An antibody Fv against a nucleoside diphosphate kinase regulator

The target was a nucleoside diphosphate kinase regulator from Alphaproteobacteria, and the binder was an antibody Fv with one heavy and one light chain. No binding measurements enter this account; every structure and every effect is a prediction.

Target sequence: MMNTQNQNPKNTEDPPVLLDATQMERLYGMAESLSVREPDVAEQLLNELNRAAVVAPGDLPHGVVTIGSSVTYFDETSQSEKTVTVVLPTDANIASQRISVLTPIGAALIGLAEGSAINWQTRNGEVRKLTITRVSPPGSDQV

Starting design: VH: QVQLKQSDAELVKPGASVKISCKASGYSTTYYQIHWVKQKPEQGLDWIGYIRLRSGKSKYNEKFKDKVTLTADKSSSTASMHLNSLTSEDSAVYFCKRENNYYFYWGQGTTLTVSS VL: DILMTQSHKFMSTSVGDRVSITCKASQDIINPPAWYQQKPGRSPKVLIYSASNRYTGVPDRFTGSGSGTDFTLTISNVQSEDLTDYFCQQKNGFLQTFGVGTKLELK

Structure prediction before any mutation:
């Protein structure tokens, strides 16, 4: 049988999620501090972190999205590429394409590697497929 | 390697209470959810609930919320399931498990026998 | 809650055959299911995760497929040790549900 899973937009594979221990502790602590005021956001982030494998600091492979990474992805619905920088909420600025890790797209990208494809659900229930085509490390900026 | 070691089999009388424990070992164990599953002989698996080892926060299947209490001790990386007011319907093998999309760890199971 | 239905509790097969075990979700699922094998007295063992990914150490005669609501575990070239129980499992948020299982028996 042919493997057609990449051709089926409703049942895409969950790609590996990889975090180093420093990023895991930071993100987990952020979720804990949100748990009283924004419990649904906290729960979503904690569930994403539950998907992750943790490696020692310094052992994260190149091309894995971390806080500060610039991520270029292809949106199959709009048929366009977009580049965003995934940042902490206090550093977010939509006008400069800096998105918080707490946004649905920021949370979906963290810990993923170049070449990963993911499905995510928009607010109106549509499922969209994104493919990560490039990850630049923190401080690298432009594509 | 992550391992989940469960406490030994229990034989108890109706009306009693019991604690079944699950000790997680390995790197970064406290970040993860420990899930509990019930399996009666010749029957399927029922998901009971989970607990996060670090915070002690838990979620329950409504079916079990009056029967089961989950607790966690993050210093020992141990989750515990407390069952109250035992009846013969509680006789089962109970599993703890920890999984994400790439790692699937199950404890060895703890057999609970409630015998009048 | 999402129900996972395995339509056959029992399936008969012969060593060397190809068999397909099905699991149907009550609604479309975003998190594709896992497939487990369980031998008597043992913990469940994952075979397939995310509908189609073979777990480490699982023989390549086990394949998973499916999308939407319909998922299939296929065992090609059935071996005698494969004559045991198989079930699917899905997650929706924190909730987990399991199929009731399919026992594969010798014909």
């Amino acid at each position: 049988m042919m493997n057609t899973q990449n051709q089926n937009p409703k049942n895409t594979e969950d790609p590996p999620v990889l975090l180093d221990a420093t990023q895991m502790e930071r993100l987990y602590g952020m979720a804990e501090s949100l748990s009283v005021r924004e419990p649904d956001v906290a729960e979503q982030l904690l569930n994403e972190l539950n998907r992750a494998a943790v490696v020692a600091p310094g052992d994260l492979p190149h091309g894995v999205v971390t806080i500060g990474s610039s991520v270029t992805y292809f949106d199959e619905t709009s048929q366009s590429e977009k580049t965003v920088t995934v940042v902490l909420p206090t550093d977010a600025n939509i006008a400069s394409q800096r998105i918080s890790v707490l946004t649905p797209i920021g949370a979906a990208l963290i810990g993923l590697a170049e070449g990963s494809a993911i499905n995510w659900q928009t607010r109106n229930g549509e499922v969209r497929k994104l493919t990560i085509t490039r990850v630049s490390p923190p401080g690298s900026d432009q594509v | 390697q992550v391992q989940l070691k469960q406490s030994d089999a229990e034989l108890v009388k109706p009306g009693a209470s019991v604690k079944i424990s699950c000790k997680a070992s390995g790197y970064s164990t406290t970040y993860y959810q420990i899930h509990w599953v019930k399996q009666k002989p010749e029957q399927g698996l029922d998901w009971i609930g989970y607990i996060r080892l670090r915070s002690g926060k838990s979620k329950y299947n409504e079916k079990f919320k009056d029967k089961v209490t989950l607790t966690a001790d993050k210093s020992s990386s141990t989750a515990s399931m407390h069952l109250n007011s035992l009846t013969s319907e509680d006789s089962a093998v109970y599993f703890c498990k920890r999984e994400n999309n790439y790692y699937f760890y199950w404890g060895q199971g703890t057999t609970l026998t409630v015998s009048s | 809650d999402i129900l996972m239905t395995q339509s056959h509790k029992f399936m008969s097969t012969s060593v060397g055959d190809r068999v397909s075990i099905t699991c149907k979700a009550s609604q479309d699922i975003i998190n594709p299911p896992a497939w487990y094998q369980q031998k008597p007295g043992r913990s469940p063992k994952v075979l397939i995760y995310s509908a189609s990914n073979r777990y480490t150490g699982v023989p390549d005669r086990f394949t998973g497929s499916g999308s939407g609501t319909d998922f299939t575990l296929t065992i090609s070239n059935v071996q005698s040790e494969d004559l045991t129980d198989y079930f699917c499992q899905q997650k929706n948020g924190f909730l987990q549900t399991f199929g009731v299982g399919t026992k594969l028996e010798l014909k």

The site combined a helical surface, bearing the target's Glu25, Tyr28, Glu32, Glu43, Asn47 and Asn50, with a short strand from Ala53 to Val55 and a loop around Pro16. The starting design met it with all three heavy-chain CDRs. Residues are numbered sequentially along each chain, not by an antibody scheme.

The first candidate, heavy Y31R + Y103L, was predicted to strongly disfavor binding relative to the starting design. In CDR-H1, Tyr31 had packed against the target's Met24, Glu25 and Tyr28 and hydrogen-bonded to Glu25, while Tyr103 in CDR-H3 had rested on the target's Ala53. With both rings gone, no reliable complex could be modelled, and the loss could not be assigned to either mutation alone.

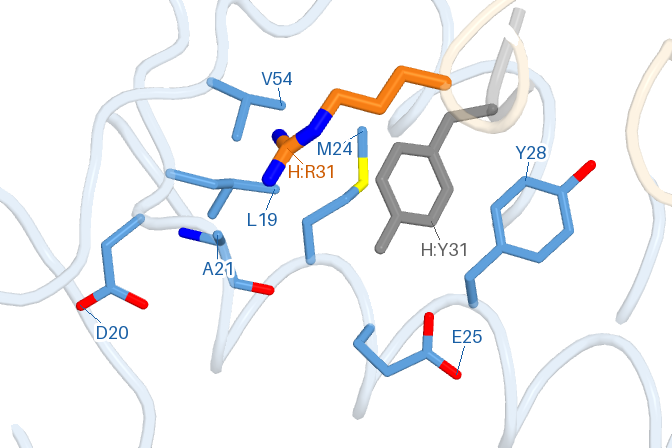
Heavy Y31R laid onto the earlier pose near the target's Met24, Glu25 and Tyr28, with the old side chain gray, the new one orange and target residues blue. Only one of the repeated predictions is pictured each time, with dashes for its possible hydrogen bonds; only those that persist from model to model count as bonds in the text.

The heavy S28A mutation helped predicted binding. Alanine packed against the target's Val54 as serine had, and nearby heavy Tyr32 gained a contact with the target's Ala52. A methyl group probably suited the nonpolar valine better than a side chain with a hydroxyl to desolvate. This became the best design so far.

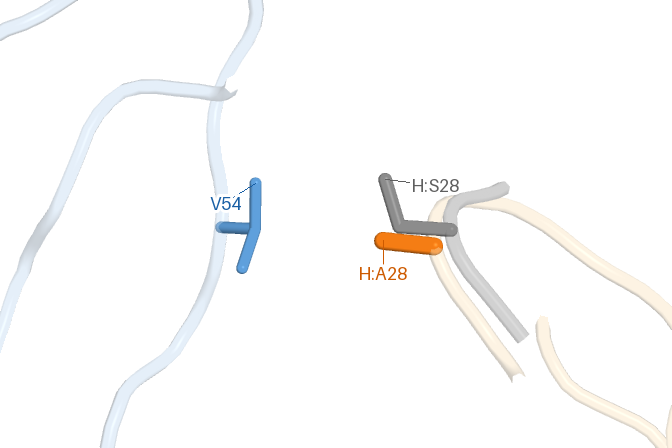
Heavy S28A beside the target's Val54.

With heavy R52F + Y103F, computed binding fell far below that of the best design so far. Arg52 in CDR-H2 had formed a salt bridge with the target's Glu43, hydrogen-bonded to Asn47 and packed on Leu46; heavy Tyr103 had lain against the target's Met2 and Ala53. The candidate had no dependable pose. Phenylalanine can supply neither arginine's charge nor its hydrogen bonds, a plausible cause, although the two mutations were not separated.

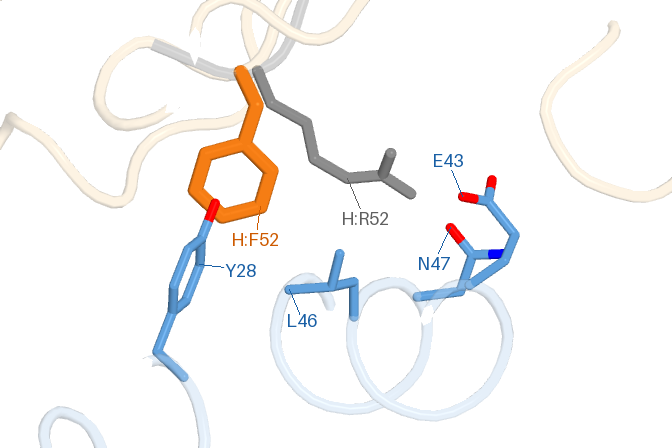
Heavy R52F laid onto the earlier pose among the target's Tyr28, Glu43, Leu46 and Asn47.

Applied to the best design so far, heavy Q33S disfavored binding in the model. Gln33 in CDR-H1 had hydrogen-bonded to the target's Asn47 and packed on Asn50. Serine kept only the bond from its own backbone to Asn50, and was probably too short to do more. The pose shifted, and heavy Asn100 lost its hydrogen bond to the backbone of the target's Ala52.

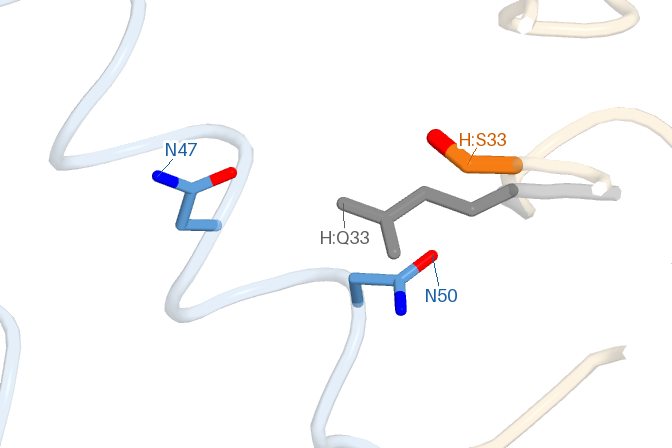
Heavy Q33S with the target's Asn47 and Asn50.

The heavy R54Y + light I30S pair was neutral for predicted binding. Heavy Arg54 had made salt bridges to the target's Glu25 and Glu32 and packed on Tyr28. Tyrosine gave up the salt bridges but hydrogen-bonded to Glu25 and kept the packing, which may have compensated. Light Ile30 had only grazed the target's Asn119 and Val127, and serine made no lasting contact. The pose moved, and neither mutation was kept.

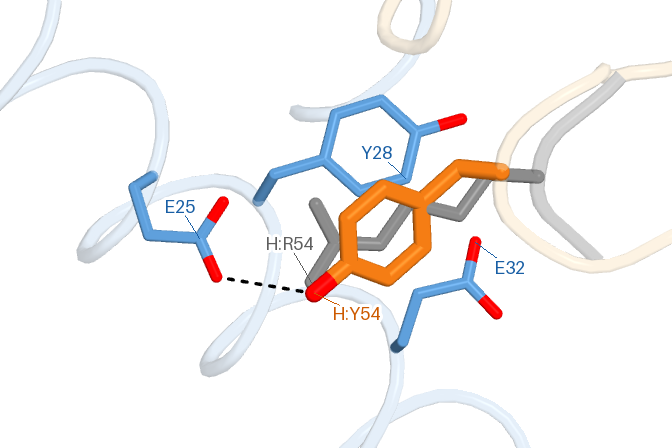
Heavy R54Y with the target's Glu25, Tyr28 and Glu32.

Heavy N100W sent computed binding sharply down. Asn100 in CDR-H3 had packed on the target's Arg51 and hydrogen-bonded to the backbone of Ala52. Tryptophan left no credible pose, suggesting that this close approach to the target's main chain had no room for a large ring.

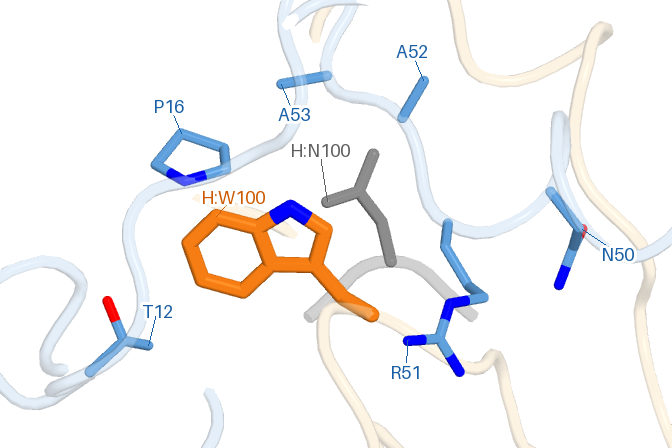
Heavy N100W near the target's Asn50, Arg51, Ala52 and Ala53.

Applied alone to the best design so far, light I30S was predicted to be binding-neutral. The faint contact of this CDR-L1 residue with the target's Asn119 and Val127 disappeared, the pose shifted, and heavy Asn101 came to pack on the target's Arg51. The isoleucine side chain apparently contributed little, which implied that heavy R54Y had also been roughly neutral in the earlier pair.

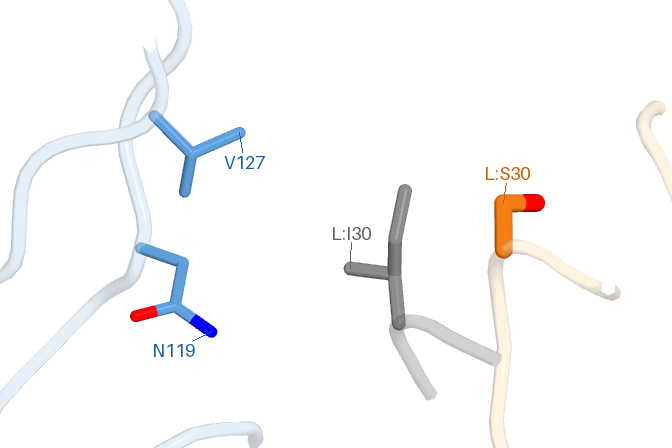
Light I30S with the target's Asn119 and Val127.

The heavy T30L + Q33K combination helped binding in the prediction. Leu30 merely brushed the target's Tyr28, as threonine had. Lys33 reproduced glutamine's contacts, hydrogen-bonding to the target's Asn47, packing on Asn50 and bonding to Asn50 through its backbone. Heavy Asn100 lost its bond to the backbone of the target's Ala52, so the contacts did not account for the gain. Both mutations passed into the new best design so far.

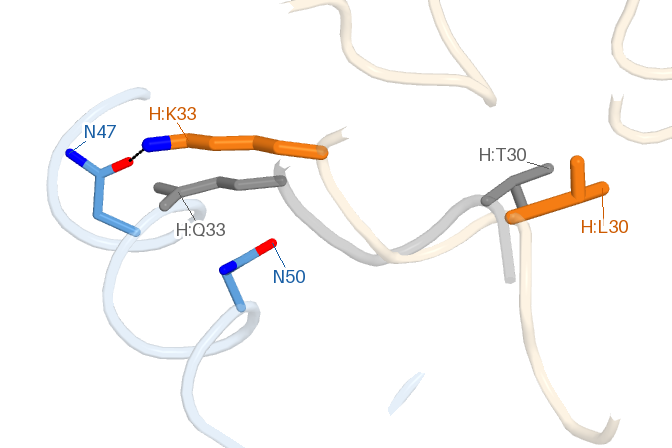
Heavy Q33K and T30L, with the target's Asn47 and Asn50.

With heavy Y31R alone, predicted binding dropped far below that of the best design so far. The tyrosine's packing on the target's Met24, Glu25 and Tyr28 and its hydrogen bond to Glu25 gave way to a complex that could not be placed reliably. Arginine might seem a natural partner for glutamate, but a flexible, charged chain probably could not replace a flat ring on this partly nonpolar patch. This mutation would have sufficed to explain the first candidate's result.

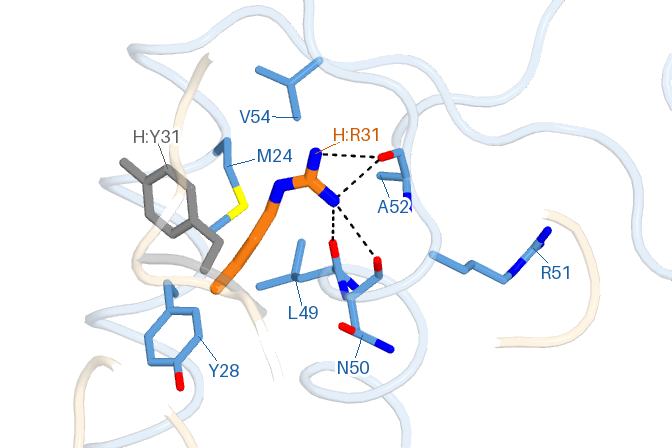
Heavy Y31R with target residues including Met24, Tyr28 and Val54.

Applied to the best design so far, heavy N100V + light S52L disfavored modelled binding. Heavy Asn100 had packed on the target's Arg51 and hydrogen-bonded to its backbone; valine, with no polar group, scarcely reached that residue. Light position 52 lost a marginal contact with the target's Asn11. In the shifted pose, heavy Glu99 packed on the target's Arg51 but lost its backbone bond to Asn50, while heavy Asn101 gained contacts with the target's Pro16 and Val17. Losing the Asn100 amide was the likelier cause, though it was not isolated here.

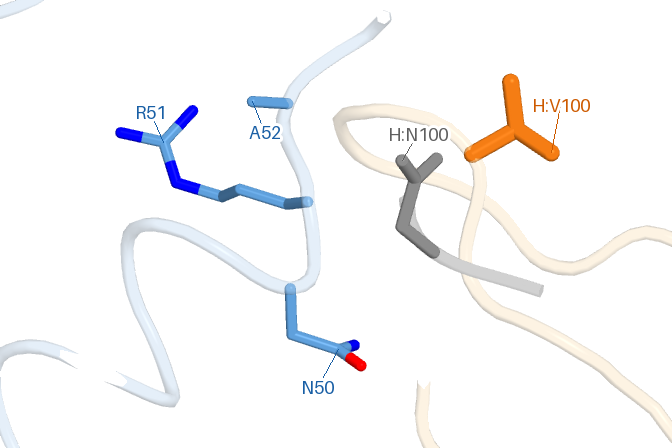
Heavy N100V with the target's Asn50, Arg51 and Ala52.

The light R54L mutation was neutral for computed binding and was not retained. Neither arginine nor leucine at this CDR-L2 position touched the target consistently, so there was little to gain or lose, although the pose shifted.

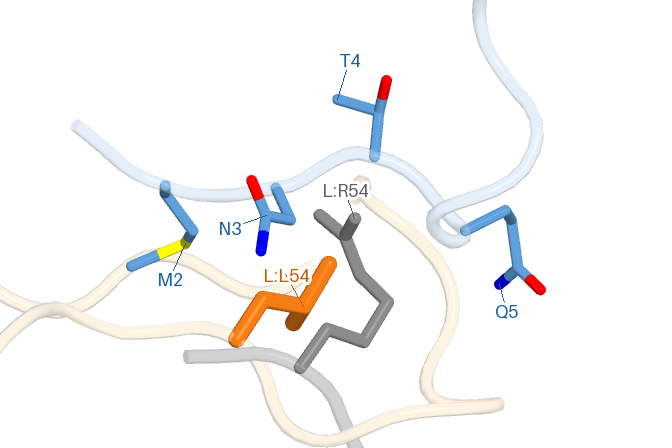
Light R54L with the target's Met2, Asn3, Thr4 and Gln5.

Heavy Y50Q + light N53K left predicted binding level with the best design so far. Heavy Tyr50 had hydrogen-bonded to the target's Glu43, which glutamine hardly touched. Light position 53 traded slight contacts with the target's Asn11 and Thr12 for an equally slight one with Glu13, and heavy Arg54 gained packing on the target's Glu32. The Tyr50 bond seemed dispensable, unless the other changes offset its loss. The pair was not kept.

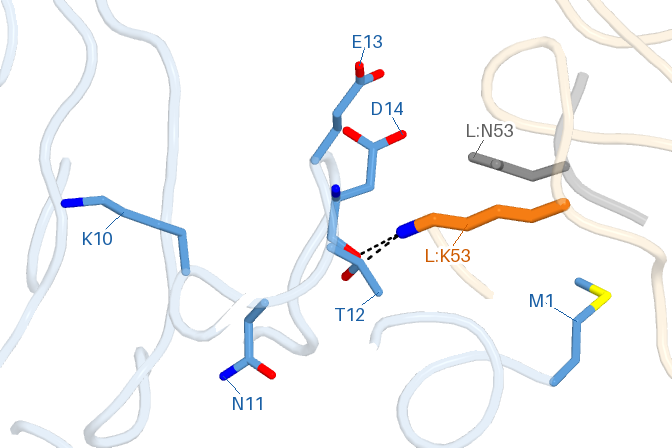
Light N53K beside the target's Lys10 to Asp14.

Applied to the best design so far, heavy L30I was binding-neutral in the model. The leucine's glancing contact with the target's Tyr28 vanished, and heavy Arg54 again gained packing on the target's Glu32. Position 30 seemed too peripheral for the branching of its side chain to matter, and leucine stayed.

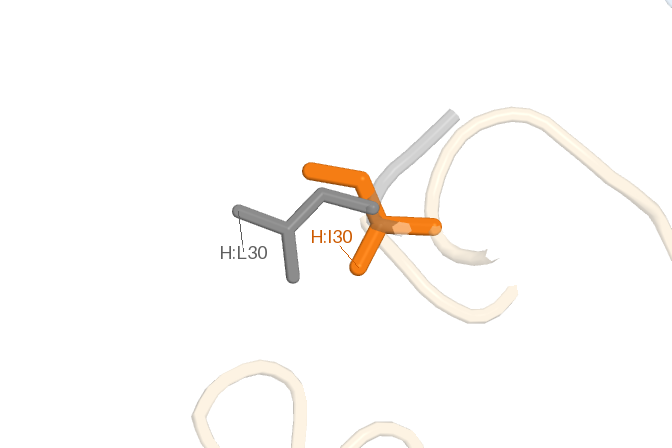
Heavy L30I, with no target residue close enough to be drawn.

The heavy K33Q reversion hurt predicted binding. Glutamine made the same contacts as lysine with the target's Asn47 and Asn50, so these did not explain the difference. The comparison did show that lysine contributed on its own, and it was retained. Its positive charge may have suited a surface rich in glutamate, although it formed no salt bridge.

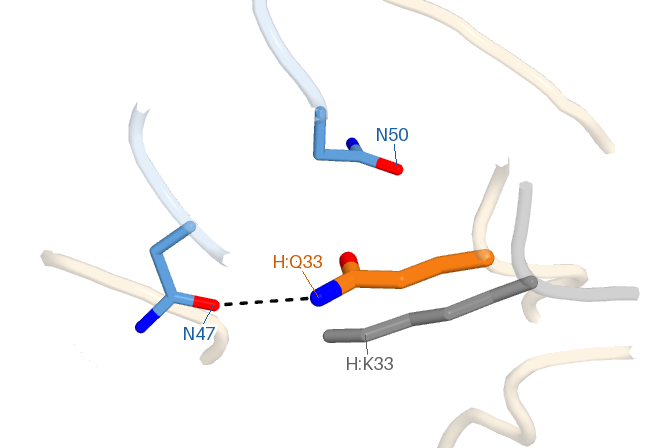
Heavy K33Q with the target's Asn47 and Asn50.

With heavy Y31H + R52H, computed binding went steeply down. Tyr31 had engaged the target's Met24, Glu25 and Tyr28, and Arg52 its Glu43, Leu46 and Asn47; the double histidine candidate found no trustworthy pose. Histidine is shorter than either residue and mostly uncharged at neutral pH, so it may have served poorly in both places, but the separate effects were unknown.

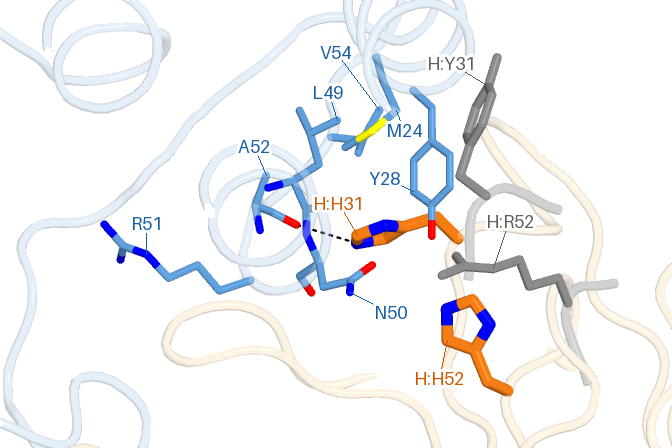
Heavy Y31H and R52H with target residues including Met24, Tyr28 and Asn50.

Applied to the best design so far, heavy Y103E was predicted to favor binding, and it was kept. Tyr103 had by then been packing on the target's Pro16, whereas glutamate only skimmed Ala53. Elsewhere, heavy Tyr32 gained packing on the target's Val54, and heavy Arg54 on its Glu32. Heavy Asn100 moved its hydrogen bond from the backbone of the target's Arg51 to that of Ala52, and heavy Tyr102 lost its packing on the target's Asp14. Since glutamate did so little directly, the benefit may have come from letting neighboring residues settle.

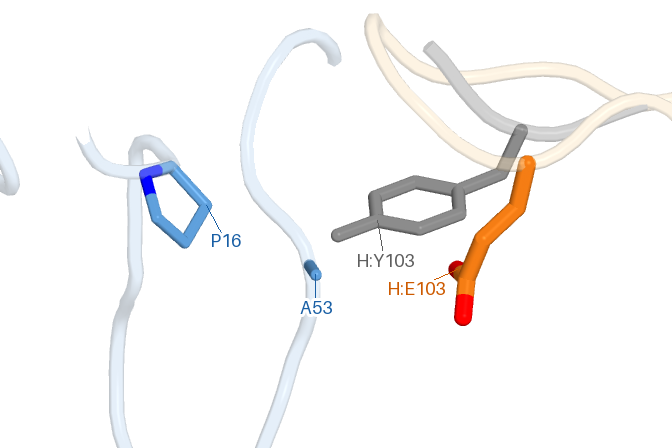
Heavy Y103E with the target's Pro16 and Ala53.

The heavy R52Y mutation hurt modelled binding. Tyrosine packed on the target's Tyr28 and Leu46 but lost arginine's salt bridge to Glu43 and hydrogen bond to Asn47. Hydrogen bonds from heavy Tyr50, heavy Glu99 and light Ile30 to the target's Glu43, Asn50 and Asn119, respectively, also disappeared. Packing apparently could not substitute for a charged donor here, consistent with the candidates carrying phenylalanine or histidine.

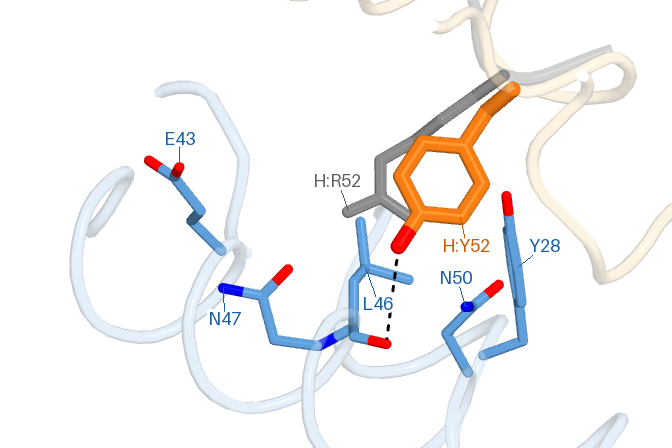
Heavy R52Y with the target's Tyr28, Glu43, Leu46, Asn47 and Asn50.

The best design overall carried heavy S28A + T30L + Q33K + Y103E. It was predicted to bind far better than the starting design, with a confidently modelled interface.

Final design: VH: QVQLKQSDAELVKPGASVKISCKASGYATLYYKIHWVKQKPEQGLDWIGYIRLRSGKSKYNEKFKDKVTLTADKSSSTASMHLNSLTSEDSAVYFCKRENNYEFYWGQGTTLTVSS VL: DILMTQSHKFMSTSVGDRVSITCKASQDIINPPAWYQQKPGRSPKVLIYSASNRYTGVPDRFTGSGSGTDFTLTISNVQSEDLTDYFCQQKNGFLQTFGVGTKLELK

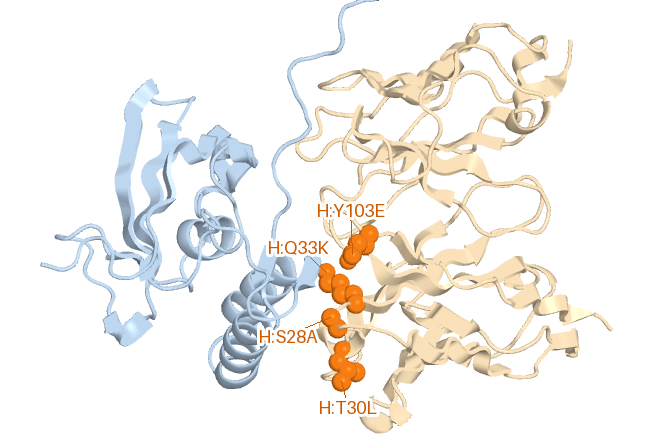
The final complex, with the target pale blue, the binder pale orange and the side chains that differ from the start as orange spheres.

The predictions favored an interface carried by the heavy chain. Against the target's helices, they favored tyrosine at heavy 31 over Met24, Glu25 and Tyr28, arginine at heavy 52 for Glu43 and Asn47, and a long donor, preferably lysine, at heavy 33 for Asn47 and Asn50. Near the strand, they favored alanine at heavy 28 against the target's Val54, a compact amide at heavy 100 to bond with the backbone at Arg51 or Ala52, and glutamate over tyrosine at heavy 103. Heavy 30, 50 and 54 and light 30, 53 and 54 appeared to tolerate the substitutions tried. The changes to avoid, on these predictions, were arginine at heavy 31, a ring at heavy 52, a short side chain at heavy 33, and a bulky or nonpolar one at heavy 100.